# Reading a nanobody interface on a MarR family regulator

The surface this nanobody covers is mostly helix, with hydrophobic side chains set among polar and charged ones. It belongs to the target, a MarR family transcriptional regulator from Actinomycetes. Every structure and binding effect described here is inferred by computation, not observed.

Target sequence: MRSLTDTTTDQAPADPGADDDSLATQPIGYWSGVVHAAVTRHLRDAMARIDVTQPQYWVLNRVNGGPVAPSREEVVIQLTPLADGPHEIARVVDQLLHRGWLRIDAGQRLQLTDAGEAARLRLRESVTELRAVVHEGISDEEYVAALKVLRRMVANVGDNEGS

Starting nanobody: QVQLVEYGGGSVQAGGYLRLSCVASGSSILFYAMGWYRQAPGKERELVASIIADGNSNYADSVKGRFTISRDNAKNTVYLQMNSLKPEDTAVYYCAAYKVPEIGDDYWGQGTQVTVSS

Here is the predicted structure of the unmutated complex.
């Protein structure tokens, strides 16, 4: 269970009309967009202080994860659906190879170098600190409930698209 | 823990088609990115297609335009439609579930054989 803080929600201004009935009428698309932009900006700002981008962190994690080291093509295939354009992940892999944070082994698989692993661990620490800030005043039960609602909404529109 | 089982492999003539299915149990595929891998004899396993929860997909260059990955969340199933099959597509095909960009375990099926004769 992640530690909670007692800070009230900072994303919404104080609003005398923001009772449950008022909130129930507000559109999820607006608030999900506001949260996404706010959290993503804070994450990018934290990574920029150590000269790293969010897609660089994605690639470092993907190379570190899993039982089999991925090829360059596999990383590109897997992460491009999340990226801002079709070429971003390939460019990021090249940047990390140039920085000496990745290397290509004899089997044409990507490996973290010692410098890449050190960078990944520093980034993990920064992301962990950011998550604690974002979760301030939010219980694990509240967070899980919110995610279940969002996941259900995604399922609902996916199911309805086929009818 | 998600468990994955592949179906639909078999033998087909070059130029033919097959549809593979991957049935998941133990967890909903909504919570995973899904992929199809293949391993030909004497070669390393390679990722051929990936799809995330919102339906965005990407493909290896060798299969673009011929293969289509799709998901049916109601059936907890992922498909690989393979058209214009070539002998070089002969391989064991594996379904995989994984999380991106999060760190997490990858889950694999047992594989299904696809054989394309010339």
């Amino acid at each position: 269970m992640r530690s909670l803080t007692d800070t009230t929600t900072d994303q919404a201004p104080a609003d005398p009309g923001a009772d449950d009935d008022s909130l129930a009428t507000q559109p999820i698309g607006y608030w999900s967009g506001v949260v996404h932009a706010a959290v993503t900006r804070h994450l990018r700002d934290a990574m920029a202080r150590i000269d790293v981008t969010q897609p660089q962190y994605w690639v470092l994690n993907r190379v570190n994860g899993g039982p089999v080291a991925p090829s360059r093509e596999e990383v590109v295939i897997q992460l491009t659906p999340l990226a801002d354009g079709p070429h971003e992940i390939a460019r990021v892999v090249d940047q990390l190879l140039h920085r000496g944070w990745l290397r290509i082994d004899a089997g044409q698989r990507l490996q973290l170098t010692d410098a890449g692993e050190a960078a990944r661990l520093r980034l993990r620490e920064s992301v962990t600190e950011l998550r604690a800030v974002v979760h301030e005043g939010i219980s694990d039960e509240e967070y899980v409930a919110a995610l279940k609602v969002l996941r259900r909404m995604v399922a609902n529109v996916g199911d309805n698209e086929g009818s | 823990q998600v468990q994955l089982v592949e179906y639909g492999g078999g033998s087909v003539q070059a130029g033919g088609y097959l549809r593979l299915s991957c049935v998941a149990s133990g967890s909903s595929i909504l919570f995973y990115a899904m992929g199809w891998y293949r391993q030909a004899p004497g070669k390393e396993r390679e990722l051929v297609a990936s799809i995330i929860a919102d339906g965005n997909s990407n493909y290896a260059d060798s299969v673009k335009g011929r293969f289509t990955i799709s998901r049916d969340n109601a059936k907890n199933t992922v498909y690989l439609q393979m058209n214009s099959l070539k002998p070089e597509d002969t391989a064991v095909y594996y379904c995989a579930a994984y999380k991106v960009p999060e760190i997490g375990d990858d889950y694999w099926g047992q594989g299904t054989q696809v054989t394309v004769s010339s």

Residues are numbered sequentially along each chain, not by an antibody scheme. At the start, the binder's framework, CDR2 and CDR3 surround the target's helical stretch from E74 to L82, while CDR1 reaches target R151 and A155. Each mutant is made from, and compared with, the incumbent, meaning the best design so far.

## Y98F

As a result of Y98F, predicted affinity decreases. This CDR3 residue packs against target Q78 with either ring, but binder Y37 loses its hydrogen bond to Q78. The missing hydroxyl may help organize that polar neighborhood. Tyrosine stays.

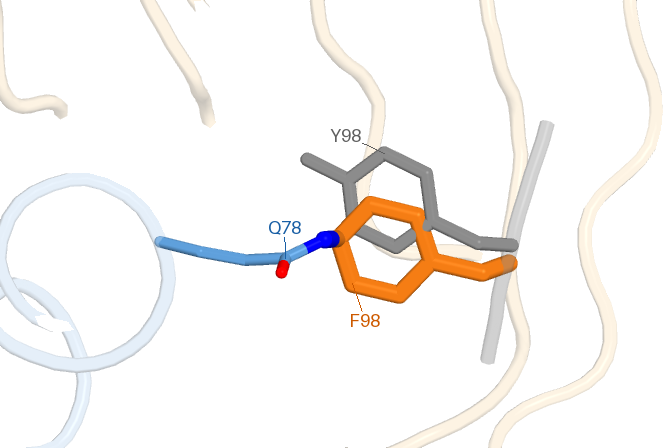
Y98F beside target Q78, with the old side chain gray, the new one orange and the target's residues blue. Only one of the repeated predictions is pictured each time, with dashes for its possible hydrogen bonds; the text counts only contacts that most of the models share.

## N56W

For predicted binding, N56W is very harmful. The CDR2 asparagine rests on target P81, whereas the tryptophan mutant cannot be placed reliably on the target. The large indole may not fit, though no dependable structure confirms this. The mutation is dropped.

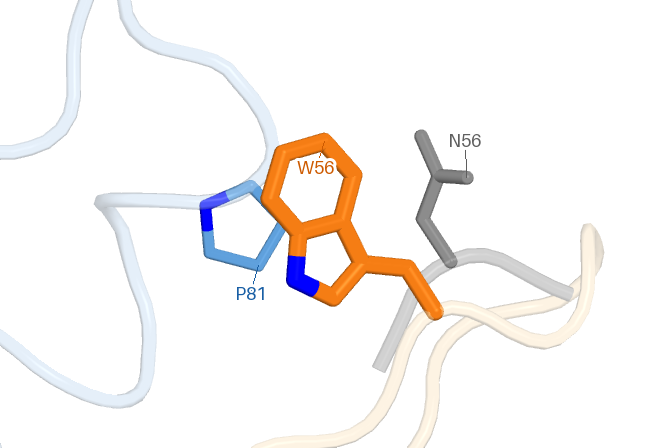
N56W, shown with target P81.

## N56L

When N56L is modeled, the complex is destabilized. Leucine only grazes target P81, and binder P101 leaves target W58, although binder D106 gains contact with target P67. With both hydrophobic replacements faring worse, the position appears to prefer a compact polar side chain. Asparagine stays.

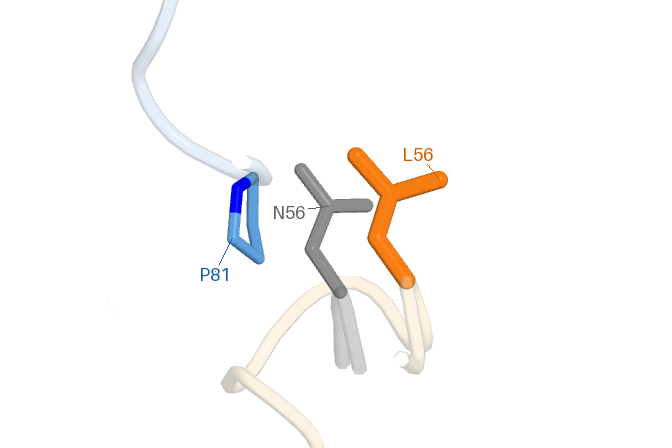
N56L, shown with target P81.

## Y98Q

Compared with the incumbent, Y98Q is predicted to be far worse. Tyrosine lies against target Q78, but with glutamine no trustworthy binding arrangement emerges. Together with Y98F, this suggests that both ring and hydroxyl matter, since neither an apolar ring nor a flexible polar group can stand in. Y98 remains.

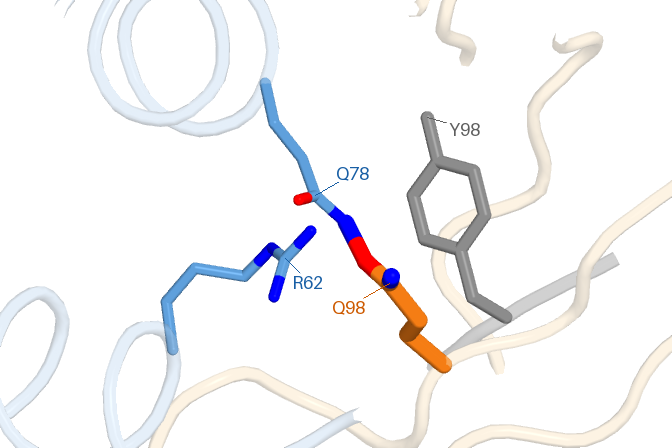
Y98Q, shown with target R62 and Q78.

## G104S

The binder bearing G104S is expected to hold the target better than the incumbent. Neither residue at this CDR3 position touches the target consistently, and binder P101 even loses contact with target L82, so the contacts do not explain the gain. Serine might restrict a loop that glycine leaves flexible. This mutant becomes the incumbent.

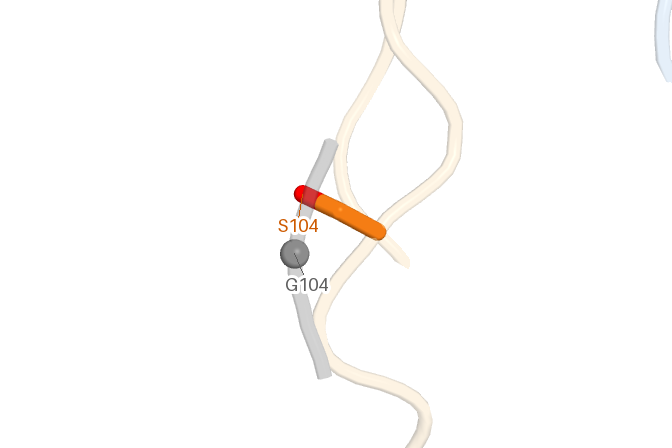
G104S, with the old binder laid onto the new pose and no target residue near enough to draw.

## F31D

Think of F31D as a predicted upgrade. In CDR1, phenylalanine packs against target R151; aspartate forms a salt bridge with it instead, and binder L30 now packs against that arginine too. A carboxylate plausibly suits the positive charge better than a ring does. D31 is carried forward with S104.

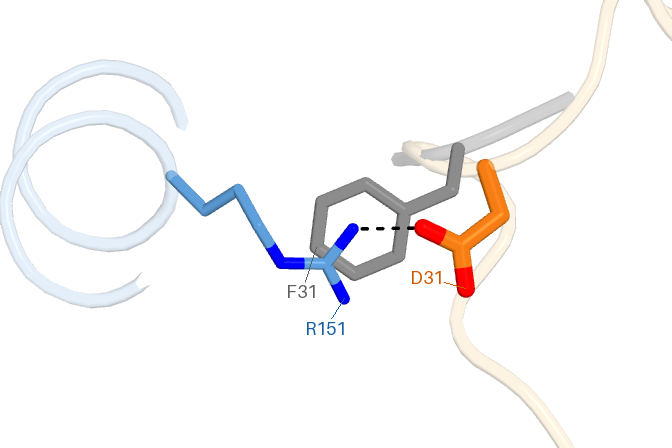
F31D near target R151, with the old binder laid onto the new pose.

## S57A

With S57A, predicted affinity holds. Serine and alanine both merely brush target P81 from CDR2, so the hydroxyl seems to contribute little. A new contact between binder E102 and target N61 brings no clear benefit, and the incumbent stands.

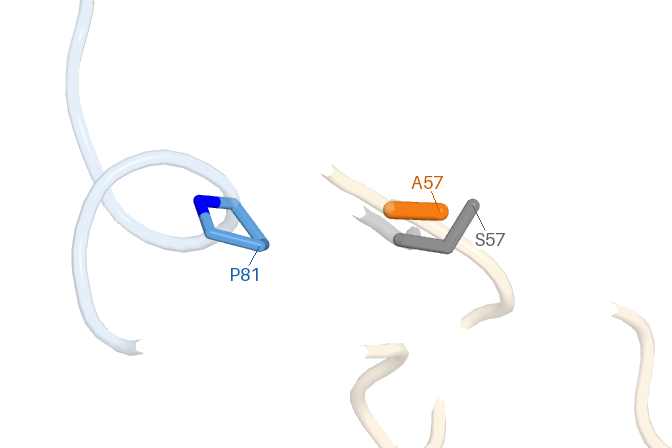
S57A, shown with target P81.

## S57R

S57R is very harmful to computed binding. Where serine skims target P81, arginine forms salt bridges with D159 and E161 near the target's C-terminus. Meanwhile, binder L30 moves from target R151 to A155, binder Y37 loses a hydrogen bond to target E74, and binder S50 comes off target I77. The new charge pairing may pull the binder out of its seat, so judge a salt bridge alongside what is lost. Serine stays.

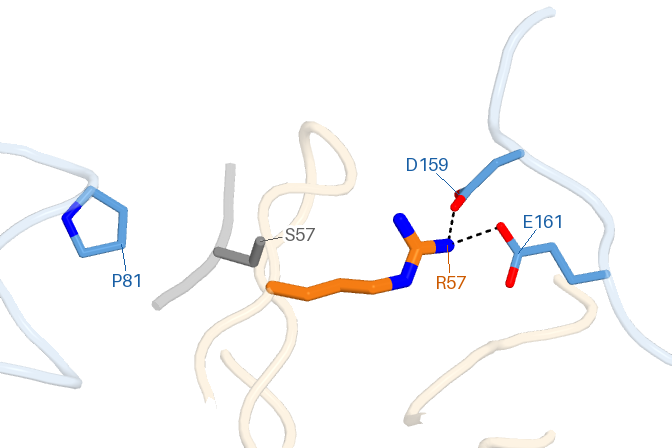
S57R, shown with target P81, D159 and E161.

## S28E

When S28E is modeled, the complex is about as stable as before. This CDR1 serine hardly reaches target R151, while glutamate forms a salt bridge with it. Binder D31 already pairs with that arginine, which may leave little for another acid to add. The mutation is not kept.

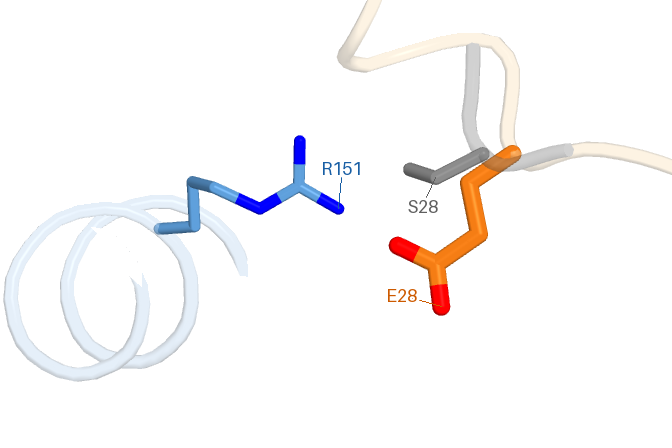
S28E, shown with target R151.

## N58A

Against the incumbent, N58A is predicted to be better. Alanine gives up this CDR2 residue's hydrogen bond to the backbone of target V76 but keeps the packing on I77, T80 and P81. Binder S50 gains a hydrogen bond to the backbone of target I77, and binder P101 returns to target L82. A small apolar side chain probably lets the binder settle more comfortably on this largely hydrophobic patch. A58 joins D31 and S104 in the incumbent.

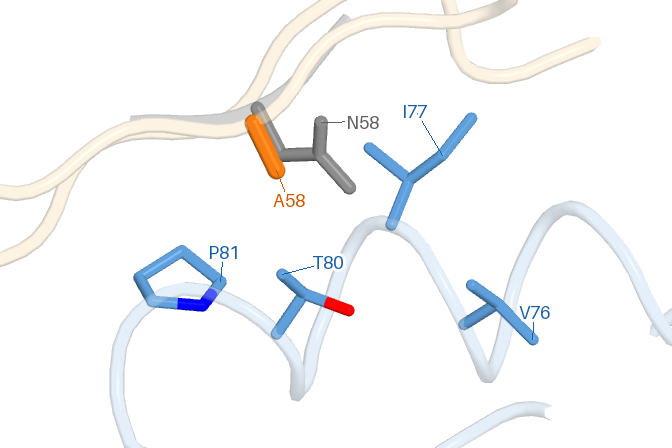
N58A, shown with target V76, I77, T80 and P81.

## S57A alongside A58

The binder bearing S57A, now next to A58, is expected to bind about as well as the incumbent. Either side chain again makes only glancing contact with target P81. Binder S50 loses its hydrogen bond to the backbone of target I77 at no evident cost, so that bond alone is unlikely to explain the gain from N58A. Serine is retained.

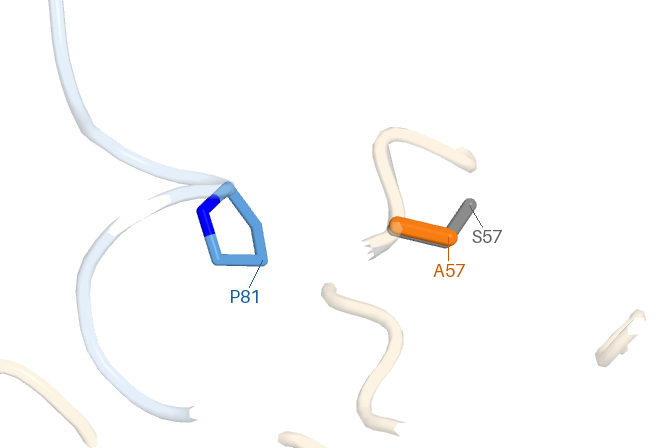
S57A in the A58 background, shown with target P81.

## S50W

Think of S50W as neutral for predicted binding. The CDR2 serine packs on target I77 and bonds to its backbone, whereas tryptophan lies against Q78. CDR3 contacts shift as well: binder Y98 and D106 gain target R62 and P67, respectively, while binder V100 leaves target L79 and L82 and binder P101 leaves target W58. Gains and losses apparently cancel, and the incumbent is unchanged.

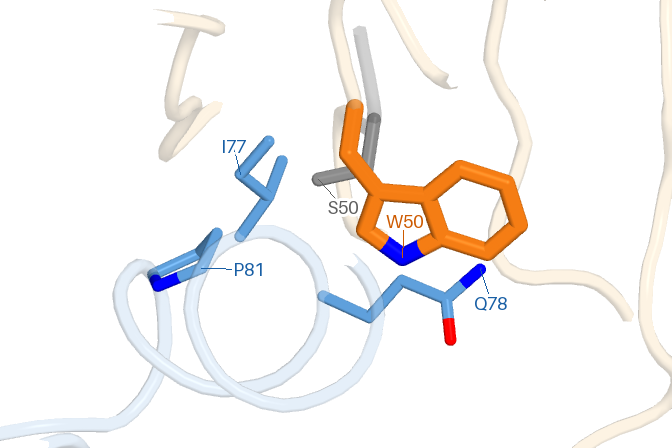
S50W, shown with target I77, Q78 and P81.

## I52F

As a result of I52F, predicted affinity falls. Both side chains pack from CDR2 against target P81 and L82, but with phenylalanine, binder V100 and P101 lose contact with L82. The ring may crowd CDR3 off a leucine that the loops otherwise share. Isoleucine stays.

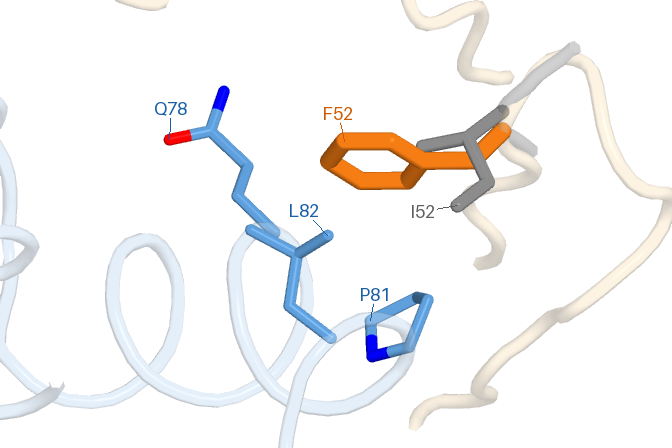
I52F, shown with target Q78, P81 and L82.

## A53V

For modeled binding, A53V is inconsequential. Neither side chain at this CDR2 position makes lasting contact with the target, which may be why the added bulk is tolerated. Binder S50 again loses its hydrogen bond to the backbone of target I77 without a clear penalty. Alanine is retained.

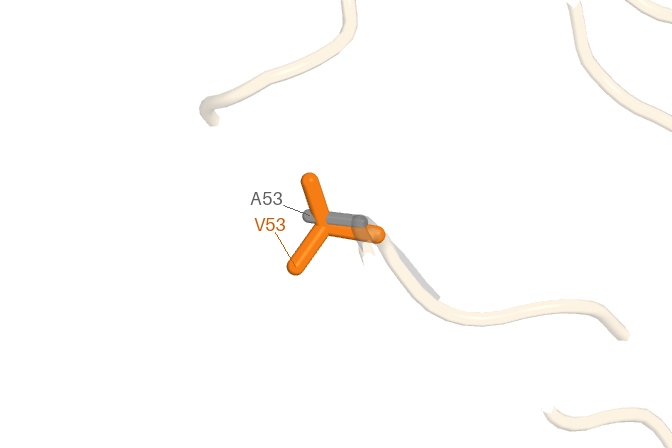
A53V, with no target residue near enough to draw.

## I103N

When I103N is modeled, the stability of the complex is essentially unaffected. In CDR3, isoleucine lightly touches target N61, N64 and R120; asparagine instead packs on target G65 and hydrogen-bonds to its backbone. The bond from binder S50 to target I77 disappears. This position seems to accept either polar or apolar chemistry, and the incumbent stands.

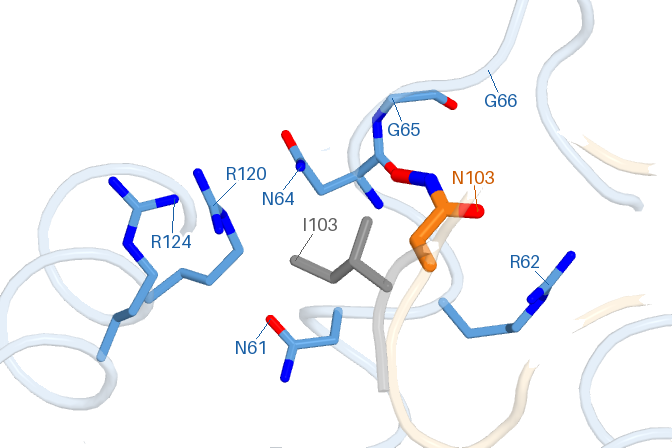
I103N, shown with target N61, R62, N64, G65, G66, R120 and R124.

## The resulting design

The best design overall carries F31D, N58A and G104S. It is predicted to bind far better than the starting nanobody, and its interface is modeled with confidence.

Final nanobody: QVQLVEYGGGSVQAGGYLRLSCVASGSSILDYAMGWYRQAPGKERELVASIIADGNSAYADSVKGRFTISRDNAKNTVYLQMNSLKPEDTAVYYCAAYKVPEISDDYWGQGTQVTVSS

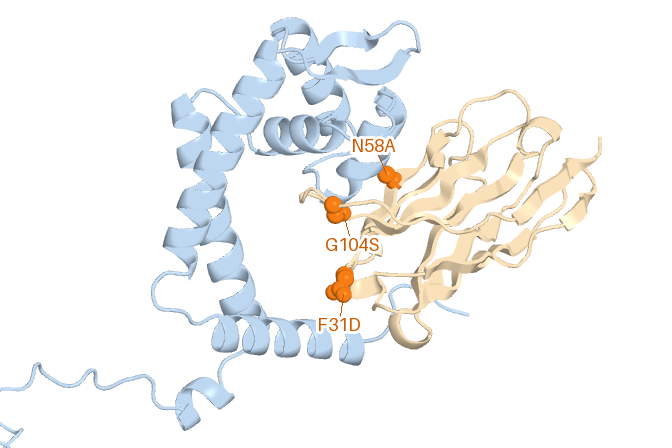
The final complex, with the target pale blue, the binder pale orange and the side chains that differ from the start as orange spheres.

## What this target wants from a binder

The predictions favor close, moderately sized packing on the target's E74 to L82 stretch. Binder A58 suits target I77, T80 and P81 with a small apolar side chain. Binder I52 supplies an aliphatic one that leaves room for V100 and P101 on target L82. Binder N56 should stay compact and polar; in the final model it hydrogen-bonds to the backbone of target P81. Against target Q78, tyrosine is the preferred residue at binder position 98, with framework Y37 and L47, both untested, alongside.

Around this center, the predictions favor an acid at binder position 31 facing target R151, and serine over glycine at 104, for reasons the contacts leave open. The final model also pairs binder E44 with target R109 and binder D106 with target R62, though no mutant probes those residues.

They disfavor leucine or tryptophan at 56, phenylalanine at 52, phenylalanine or glutamine at 98, and arginine at 57. Extra contacts from positions 28, 50 and 103 bring no predicted gain: a new interaction seems to help only when it adds more than the rest of the interface gives up.